# Tuning an antibody against TorD

The target is TorD, a cytoplasmic chaperone from Enterobacteriaceae.

Target sequence: MTPEQLALSEAIETAGGQSELARKLTASSGKEVKQQQVWNWLNREKRPPIKQSQHIESVTGIPKERLRPDVFQKSTDPAA

Starting antibody Fv, numbered sequentially along each chain: VH: QITLKESGPTLVKPTQTLTLTCTVSGFSLTDYAVHWIRQPPGKALEWLGVIFTDGSTLYNAAFMSRLTITKDNSKNQVVLTMNNMDPVDTATYYCARMDDDLDAFAYWGQGTLVTVSS VL: DIQMTQSPSSLSASVGDRVTITCKASQDIYDDLAWYQQKPGKAPKLLIYDATYRATGVPDRFSGSGYGTDFTFTISSLQPEDIATYFCQQNLPPPFTFGQGTKLEIK

Here is the predicted structure of the unmutated complex.
Amino acid sequence: MTPEQLALSEAIETAGGQSELARKLTASSGKEVKQQQVWNWLNREKRPPIKQSQHIESVTGIPKERLRPDVFQKSTDPAA
Amino acid sequence: QITLKESGPTLVKPTQTLTLTCTVSGFSLTDYAVHWIRQPPGKALEWLGVIFTDGSTLYNAAFMSRLTITKDNSKNQVVLTMNNMDPVDTATYYCARMDDDLDAFAYWGQGTLVTVSS
Amino acid sequence: DIQMTQSPSSLSASVGDRVTITCKASQDIYDDLAWYQQKPGKAPKLLIYDATYRATGVPDRFSGSGYGTDFTFTISSLQPEDIATYFCQQNLPPPFTFGQGTKLEIK
Repeated sequence: MTPEQLALSEAIETAGGQSELARKLTASSGKEVKQQQVWNWLNREKRPPIKQSQHIESVTGIPKERLRPDVFQKSTDPAA
Repeated sequence: QITLKESGPTLVKPTQTLTLTCTVSGFSLTDYAVHWIRQPPGKALEWLGVIFTDGSTLYNAAFMSRLTITKDNSKNQVVLTMNNMDPVDTATYYCARMDDDLDAFAYWGQGTLVTVSS
Repeated sequence: DIQMTQSPSSLSASVGDRVTITCKASQDIYDDLAWYQQKPGKAPKLLIYDATYRATGVPDRFSGSGYGTDFTFTISSLQPEDIATYFCQQNLPPPFTFGQGTKLEIK
């Protein structure tokens, strides 16, 4: 598992499963999230969508910086 | 073609209950959530709430005490009920759907103006 | 709730002008912002999603930029058919909230 997959797996466990995370994310985001999408994030994409990472942190406490370090870690913009 | 259309009364009196129906076509209510959004004349749009595919709802807290959204999947109808109407509730009421990939309101009904006055 | 503040509230410009409208969110919404066009008596039309991407069929004179709290919508060369009200919407958490709109007129 990648570090992002491990973070997402912890979030799923904290939420009480893939279906439970999906329900909590639907309520948090106002956008429909289904269990199959959570399965795809873990097993196919190997990371959650950027937009859901805030909601995953909000409902589970798993930091968005662990879920999407390509976006939320301290920027490493090329120095000028 | 994806369409949404609002129908219902255009005039209600203060304290009355508003009932609006959104009739959808080109998609199934078992596959997509439907939102209600209103626009008071000359003012910003206000999101009212959503009904999800499983029939669960989420409401804007400012309205939740008097707002109910229900649906009938077989009739392709989503129903907005708002109790205790007041002249400040005068607005154009829209139903809307998000696009699959965009997480933005890509599909809107034409809207129906509801006037609340004595 | 996240407040969306647009500037200016109204704007008058000539055909061919570059038009810029700004939107400020009261807290970080990353790129979760949409721009809509609304003509009188009509429903809103989605123009820009995720702050910078044009919806299908939207002319390339329409563009968006920004991230975090400060967003800009631009019409590179104003056309007569662009008379409308334009508004932003944050799409991160409910309740989804909208800017008050910018009424654009041709002088």

Every structure and every verdict on binding here comes from computation, not from experiment.

## Around target Gly30, Lys31 and Glu32

Problem 1: Heavy-chain Thr53 hydrogen-bonds to target Glu32, and light-chain Phe96 rests against target Gly30 and Lys31. What does heavy-chain Thr53Glu + light-chain Phe96Gln do?

Solution: The pair ranks far lower than the starting design, which remains the reference, the best design so far. No reliable pose emerges. Repulsion between glutamates and lost aromatic packing are both plausible, but this round cannot separate them.

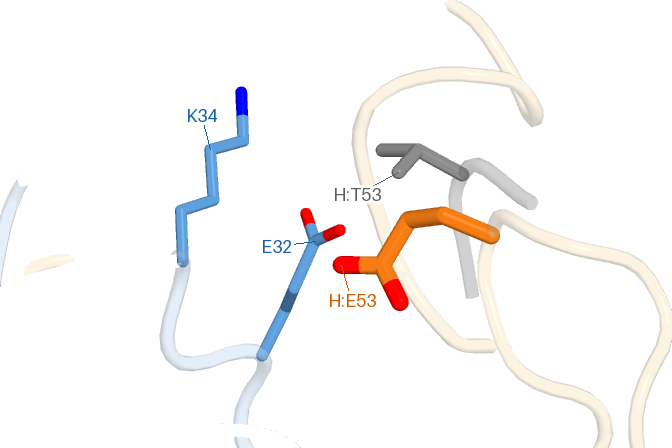
Heavy-chain Thr53Glu beside target Glu32 and Lys34, with the old side chain gray, the new one orange and target residues blue. In every panel, a dashed line is a polar contact in that particular model; the text counts only contacts that most of the models share.

Problem 2: Heavy-chain Phe52 lies against target Thr26, Gly30, Lys31 and Glu32. How does Phe52Tyr fare?

Solution: It underperforms badly in silico, and the antibody cannot be placed with confidence. The ring's niche may lack room for an added hydroxyl.

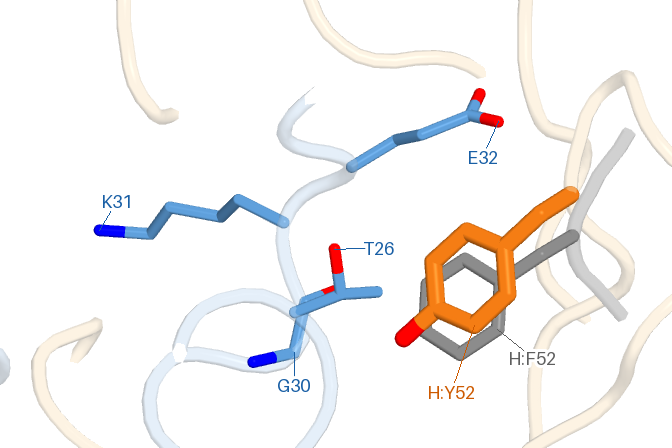
Heavy-chain Phe52Tyr with target Thr26, Gly30, Lys31 and Glu32.

Problem 3: What about heavy-chain Phe52Asn, which swaps that same ring for a small amide?

Solution: This replacement ranks lower, again without a dependable pose. Together, the two rounds suggest a site suited to a nonpolar ring of phenylalanine's size.

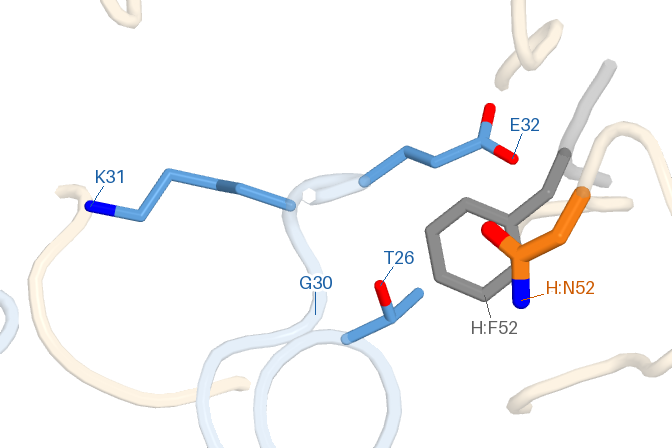
Heavy-chain Phe52Asn with target Thr26, Gly30, Lys31 and Glu32.

## Around target Lys51 and Ser29

Problem 4: Light-chain Asp32 forms salt bridges with target Lys31 and Lys51. What happens when Asp32Asn removes its charge?

Solution: The design ranks about level with the reference, which stays. The asparagine hydrogen-bonds to target Lys51 and Gln54, while light-chain Asp31 picks up a salt bridge to Lys51, probably offsetting the loss.

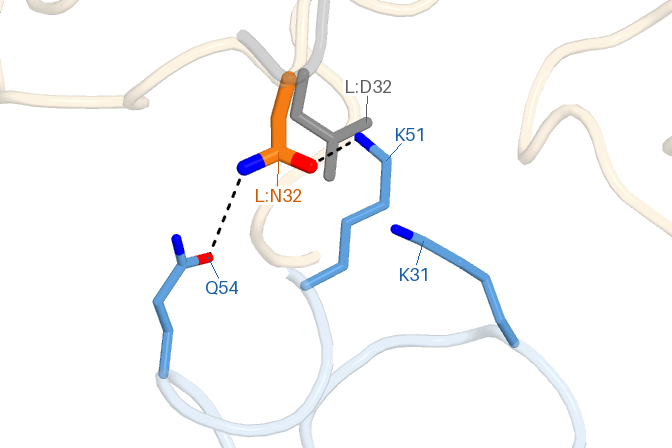
Light-chain Asp32Asn with target Lys31, Lys51 and Gln54.

Problem 5: Light-chain Pro93 only grazes target Ser28 and His55. How does light-chain Asp32Asn + Pro93Gly compare?

Solution: It outperforms the reference in silico, and both replacements carry forward. The asparagine bonds as before, the glycine skims target Ser28 and Ser29, and light-chain Tyr30 loses contact with target Phe72. Since Asp32Asn alone is neutral, Pro93Gly appears to make the difference, perhaps by freeing the loop's backbone.

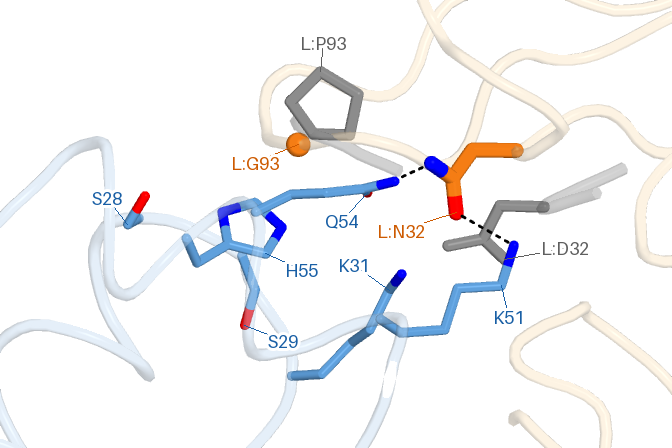
Light-chain Asp32Asn + Pro93Gly with target Ser28, Ser29, Lys31, Lys51, Gln54 and His55.

Problem 6: Heavy-chain Leu58 brushes target Ala27 and Gly30, and light-chain Asp50 makes a salt bridge with target Lys51. What follows from heavy-chain Leu58Pro + light-chain Asp50Tyr?

Solution: The pair is predicted to destabilize the complex severely and yields no trustworthy pose. Proline may distort the backbone, and tyrosine cannot keep the salt bridge. Either could be responsible.

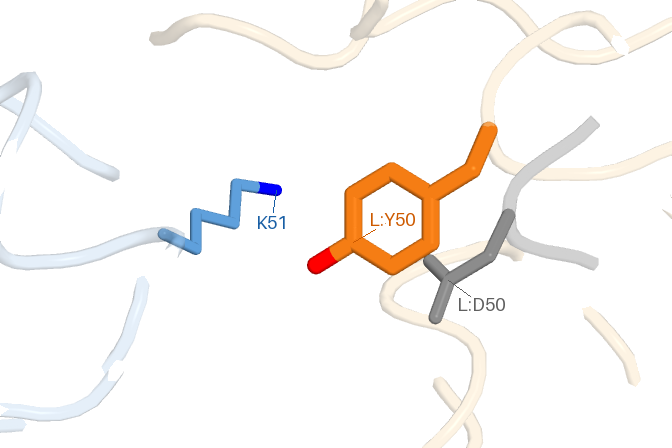
Light-chain Asp50Tyr with target Lys51.

Problem 7: Light-chain Pro94 sits against target Ser29 and Gly30. Where does Pro94Ala rank?

Solution: It ranks lower. Alanine makes only faint contact with target Ser28, Ser29 and Gly30, so the proline ring probably supplies useful packing, and perhaps rigidity.

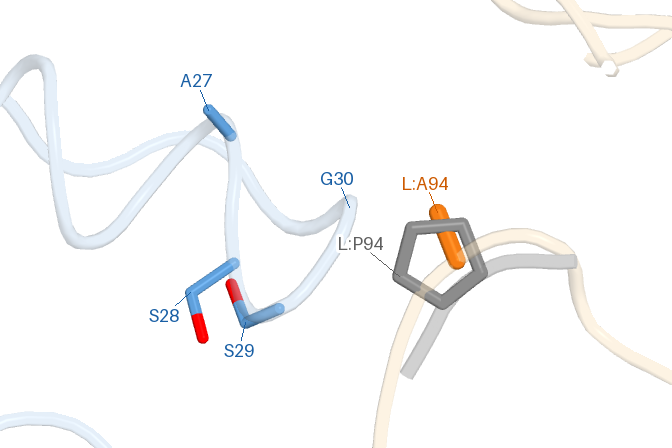
Light-chain Pro94Ala with target Ala27, Ser28, Ser29 and Gly30.

Problem 8: In the reference, light-chain Asp31 forms a salt bridge with target Lys51. What does lengthening it through Asp31Glu do?

Solution: The result is superior by the score and becomes the reference. The glutamate itself scarcely reaches target Ile50 and Lys51, and light-chain Asn32 loses its hydrogen bond to that lysine. However, heavy-chain Asp103 gains a salt bridge to it, and light-chain Tyr30 regains target Phe72. The benefit may come from this reshuffling of partners.

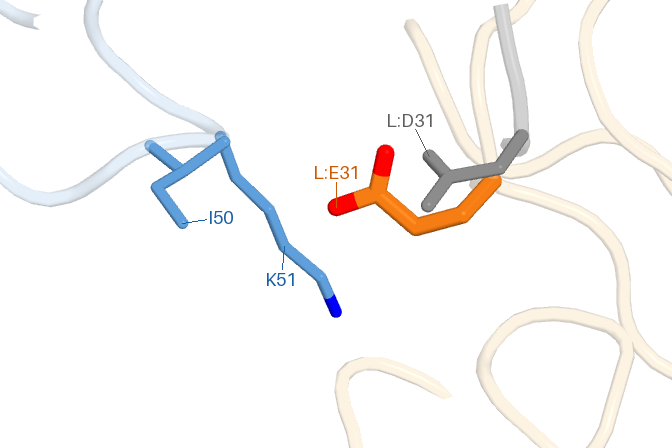
Light-chain Asp31Glu with target Ile50 and Lys51.

Problem 9: Heavy-chain Thr30 lightly touches target Lys34, while light-chain Asp50 still pairs with target Lys51. How does heavy-chain Thr30Ser + light-chain Asp50Asn fare?

Solution: It ranks far lower. The serine keeps the marginal contact, the asparagine reduces the salt bridge to a hydrogen bond, and light-chain Tyr30 leaves target Phe72. The lost charge is the likelier cause, though neither replacement is tested alone.

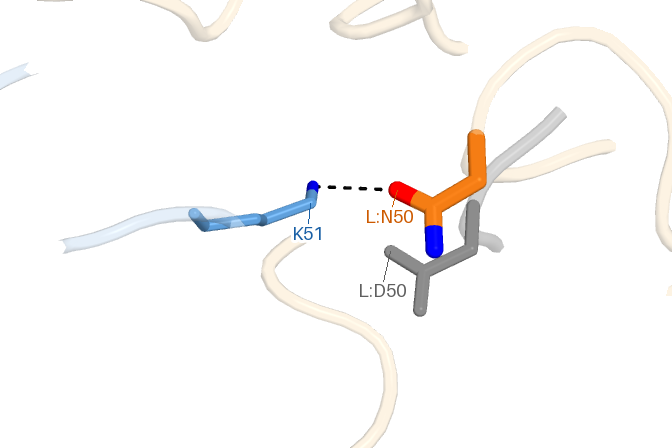
Light-chain Asp50Asn with target Lys51.

## Around target Gln54 and His55

Problem 10: Light-chain Leu92 leans on target His55 and forms a backbone hydrogen bond with it. What is the effect of Leu92Tyr?

Solution: It is predicted to stabilize the complex and joins the reference. Both contacts persist, and light-chain Glu31 gains a hydrogen bond to target Gln54, although light-chain Tyr30 loses target Phe72. A flat aromatic ring may fit the histidine better than branched leucine does.

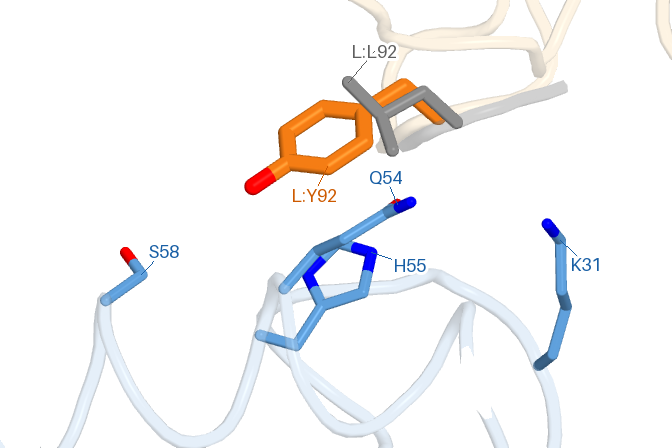
Light-chain Leu92Tyr with target Lys31, Gln54, His55 and Ser58.

Problem 11: Light-chain Tyr30 lies against target Gln54 and Lys64. How does Tyr30Leu compare?

Solution: It is inferior by the score. Leucine keeps target Gln54 but trades Lys64 for Phe72. Light-chain Tyr92 gains contacts with target Gln54, while light-chain Glu31 loses its hydrogen bond there. Farther off, heavy-chain Phe52 loses its packing with target Lys31, and heavy-chain Thr53 its bond to target Lys34, suggesting that the antibody shifts.

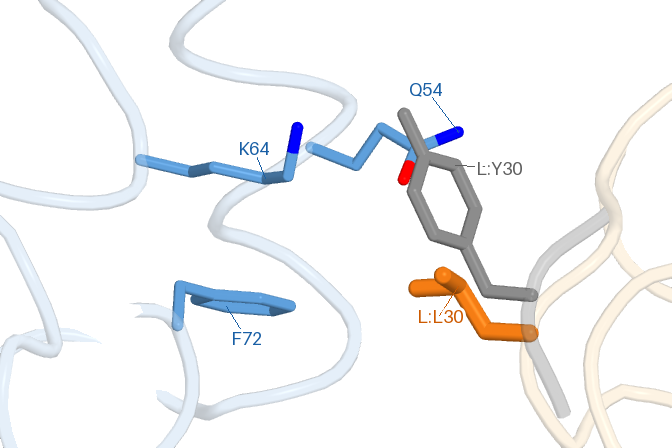
Light-chain Tyr30Leu with target Gln54, Lys64 and Phe72.

Problem 12: Light-chain Tyr92 rests on target His55. What if its hydroxyl is removed as well, in light-chain Tyr30Leu + Tyr92Phe?

Solution: The pair underperforms the reference in silico. Phenylalanine keeps the contacts with target His55, and both new side chains touch target Gln54, but light-chain Glu31 and Asn32 lose their hydrogen bonds to it. Contact with target Lys64 also goes. Tyr30Leu already ranks lower alone, so the hydroxyl's value remains unclear.

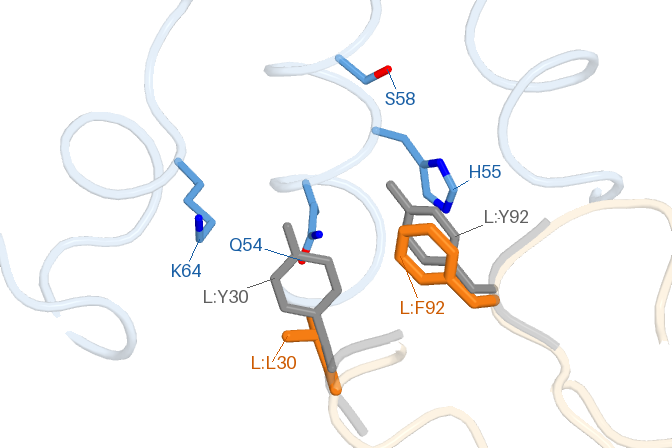
Light-chain Tyr30Leu + Tyr92Phe with target Gln54, His55, Ser58 and Lys64.

Problem 13: Light-chain Gly93 just skims target Ser28 and Ser29. What does Gly93Met change?

Solution: The ranking is essentially unchanged, and glycine stays. Methionine touches the same serines just as lightly, while light-chain Asn32 loses its bond to target Gln54. This tolerance suggests that the gain in round 5 owes more to removing proline than to adding glycine.

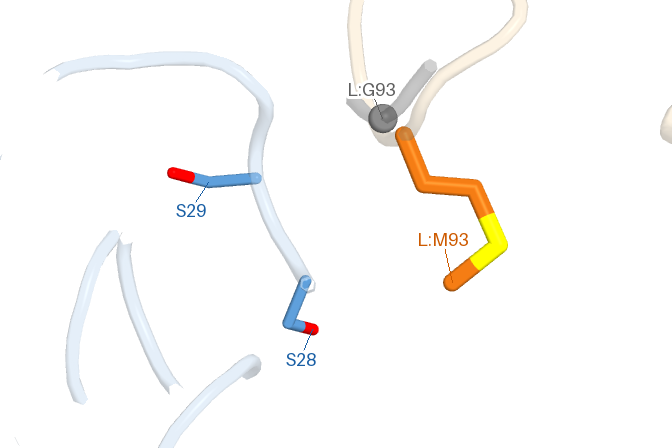
Light-chain Gly93Met with target Ser28 and Ser29.

Problem 14: Light-chain Tyr92 meets target His55 through both packing and a backbone hydrogen bond. How does Tyr92Ser fare?

Solution: It is predicted to destabilize the complex. The backbone bond survives, but the packing disappears. Light-chain Tyr30 regains target Phe72, yet heavy-chain Phe52, heavy-chain Thr53 and light-chain Glu31 lose the same contacts as in round 11. Serine is probably too small to cover the histidine.

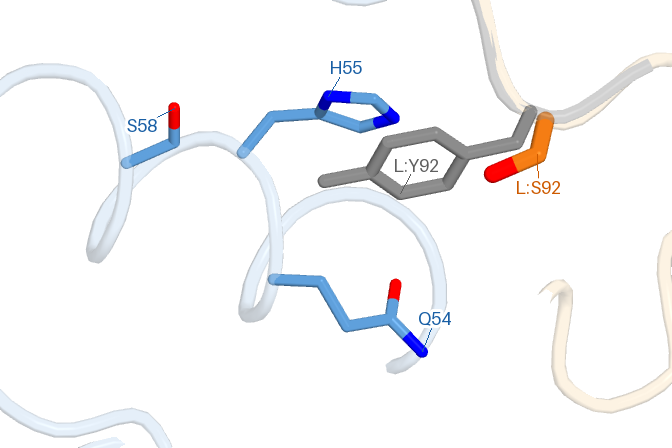
Light-chain Tyr92Ser with target Gln54, His55 and Ser58.

Problem 15: Light-chain Tyr30 spans target Gln54 and Lys64. What happens with Tyr30Asn?

Solution: The design ranks far lower. Asparagine touches and hydrogen-bonds to target Gln54 but misses Lys64, and light-chain Glu31 stops packing against target Lys51. As with leucine, the shorter side chain seems unable to match tyrosine's reach and broad surface.

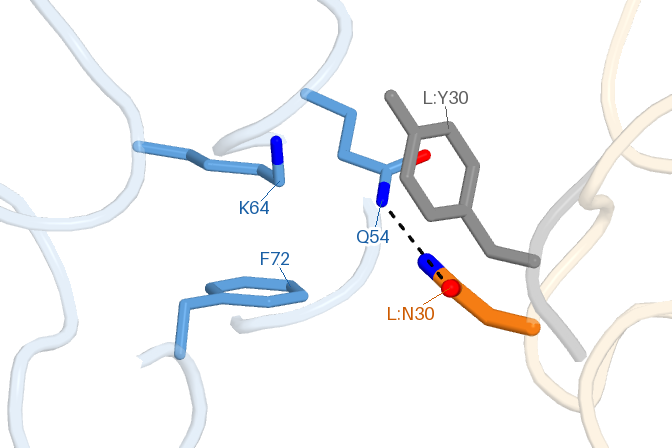
Light-chain Tyr30Asn with target Gln54, Lys64 and Phe72.

## The whole interface

The best design is the reference from round 10, carrying light-chain Asp31Glu + Asp32Asn + Leu92Tyr + Pro93Gly. It ranks far higher than the start, and its interface is predicted with confidence.

Final sequence: VH: QITLKESGPTLVKPTQTLTLTCTVSGFSLTDYAVHWIRQPPGKALEWLGVIFTDGSTLYNAAFMSRLTITKDNSKNQVVLTMNNMDPVDTATYYCARMDDDLDAFAYWGQGTLVTVSS VL: DIQMTQSPSSLSASVGDRVTITCKASQDIYENLAWYQQKPGKAPKLLIYDATYRATGVPDRFSGSGYGTDFTFTISSLQPEDIATYFCQQNYGPPFTFGQGTKLEIK

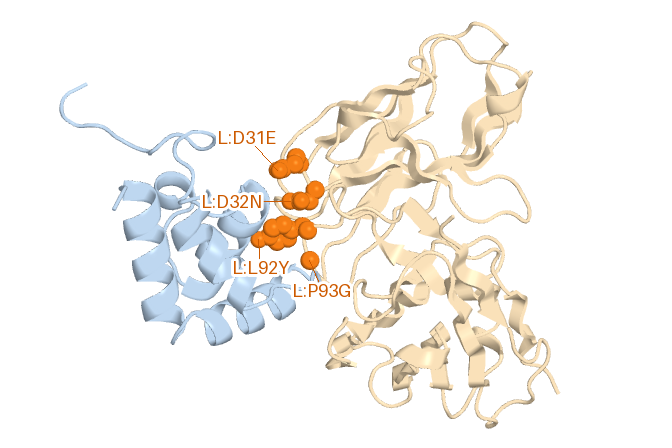
The final complex, with TorD pale blue, the antibody pale orange and side chains that differ from the start as orange spheres.

Along target Ser29 to Glu32, the predictions favor close packing by heavy-chain Phe52 and light-chain Pro94. Heavy-chain Thr53, a hydrogen-bond partner, and the aromatic light-chain Phe96 also look worth keeping, though they are only tested together.

At target Lys31 and Lys51, the favored model uses salt bridges: heavy-chain Asp103 reaches both, and light-chain Asp50 reaches the latter. Nearby, light-chain position 31 does better with glutamate than aspartate, and position 32 can be a neutral amide.

Around target Gln54, His55 and Lys64, the predictions favor tyrosine at light-chain positions 30 and 92, with glycine or methionine rather than proline at light-chain position 93. They argue against shrinking those tyrosines or light-chain Pro94, adding polarity at heavy-chain position 52 and, less certainly, removing the charge of light-chain Asp50.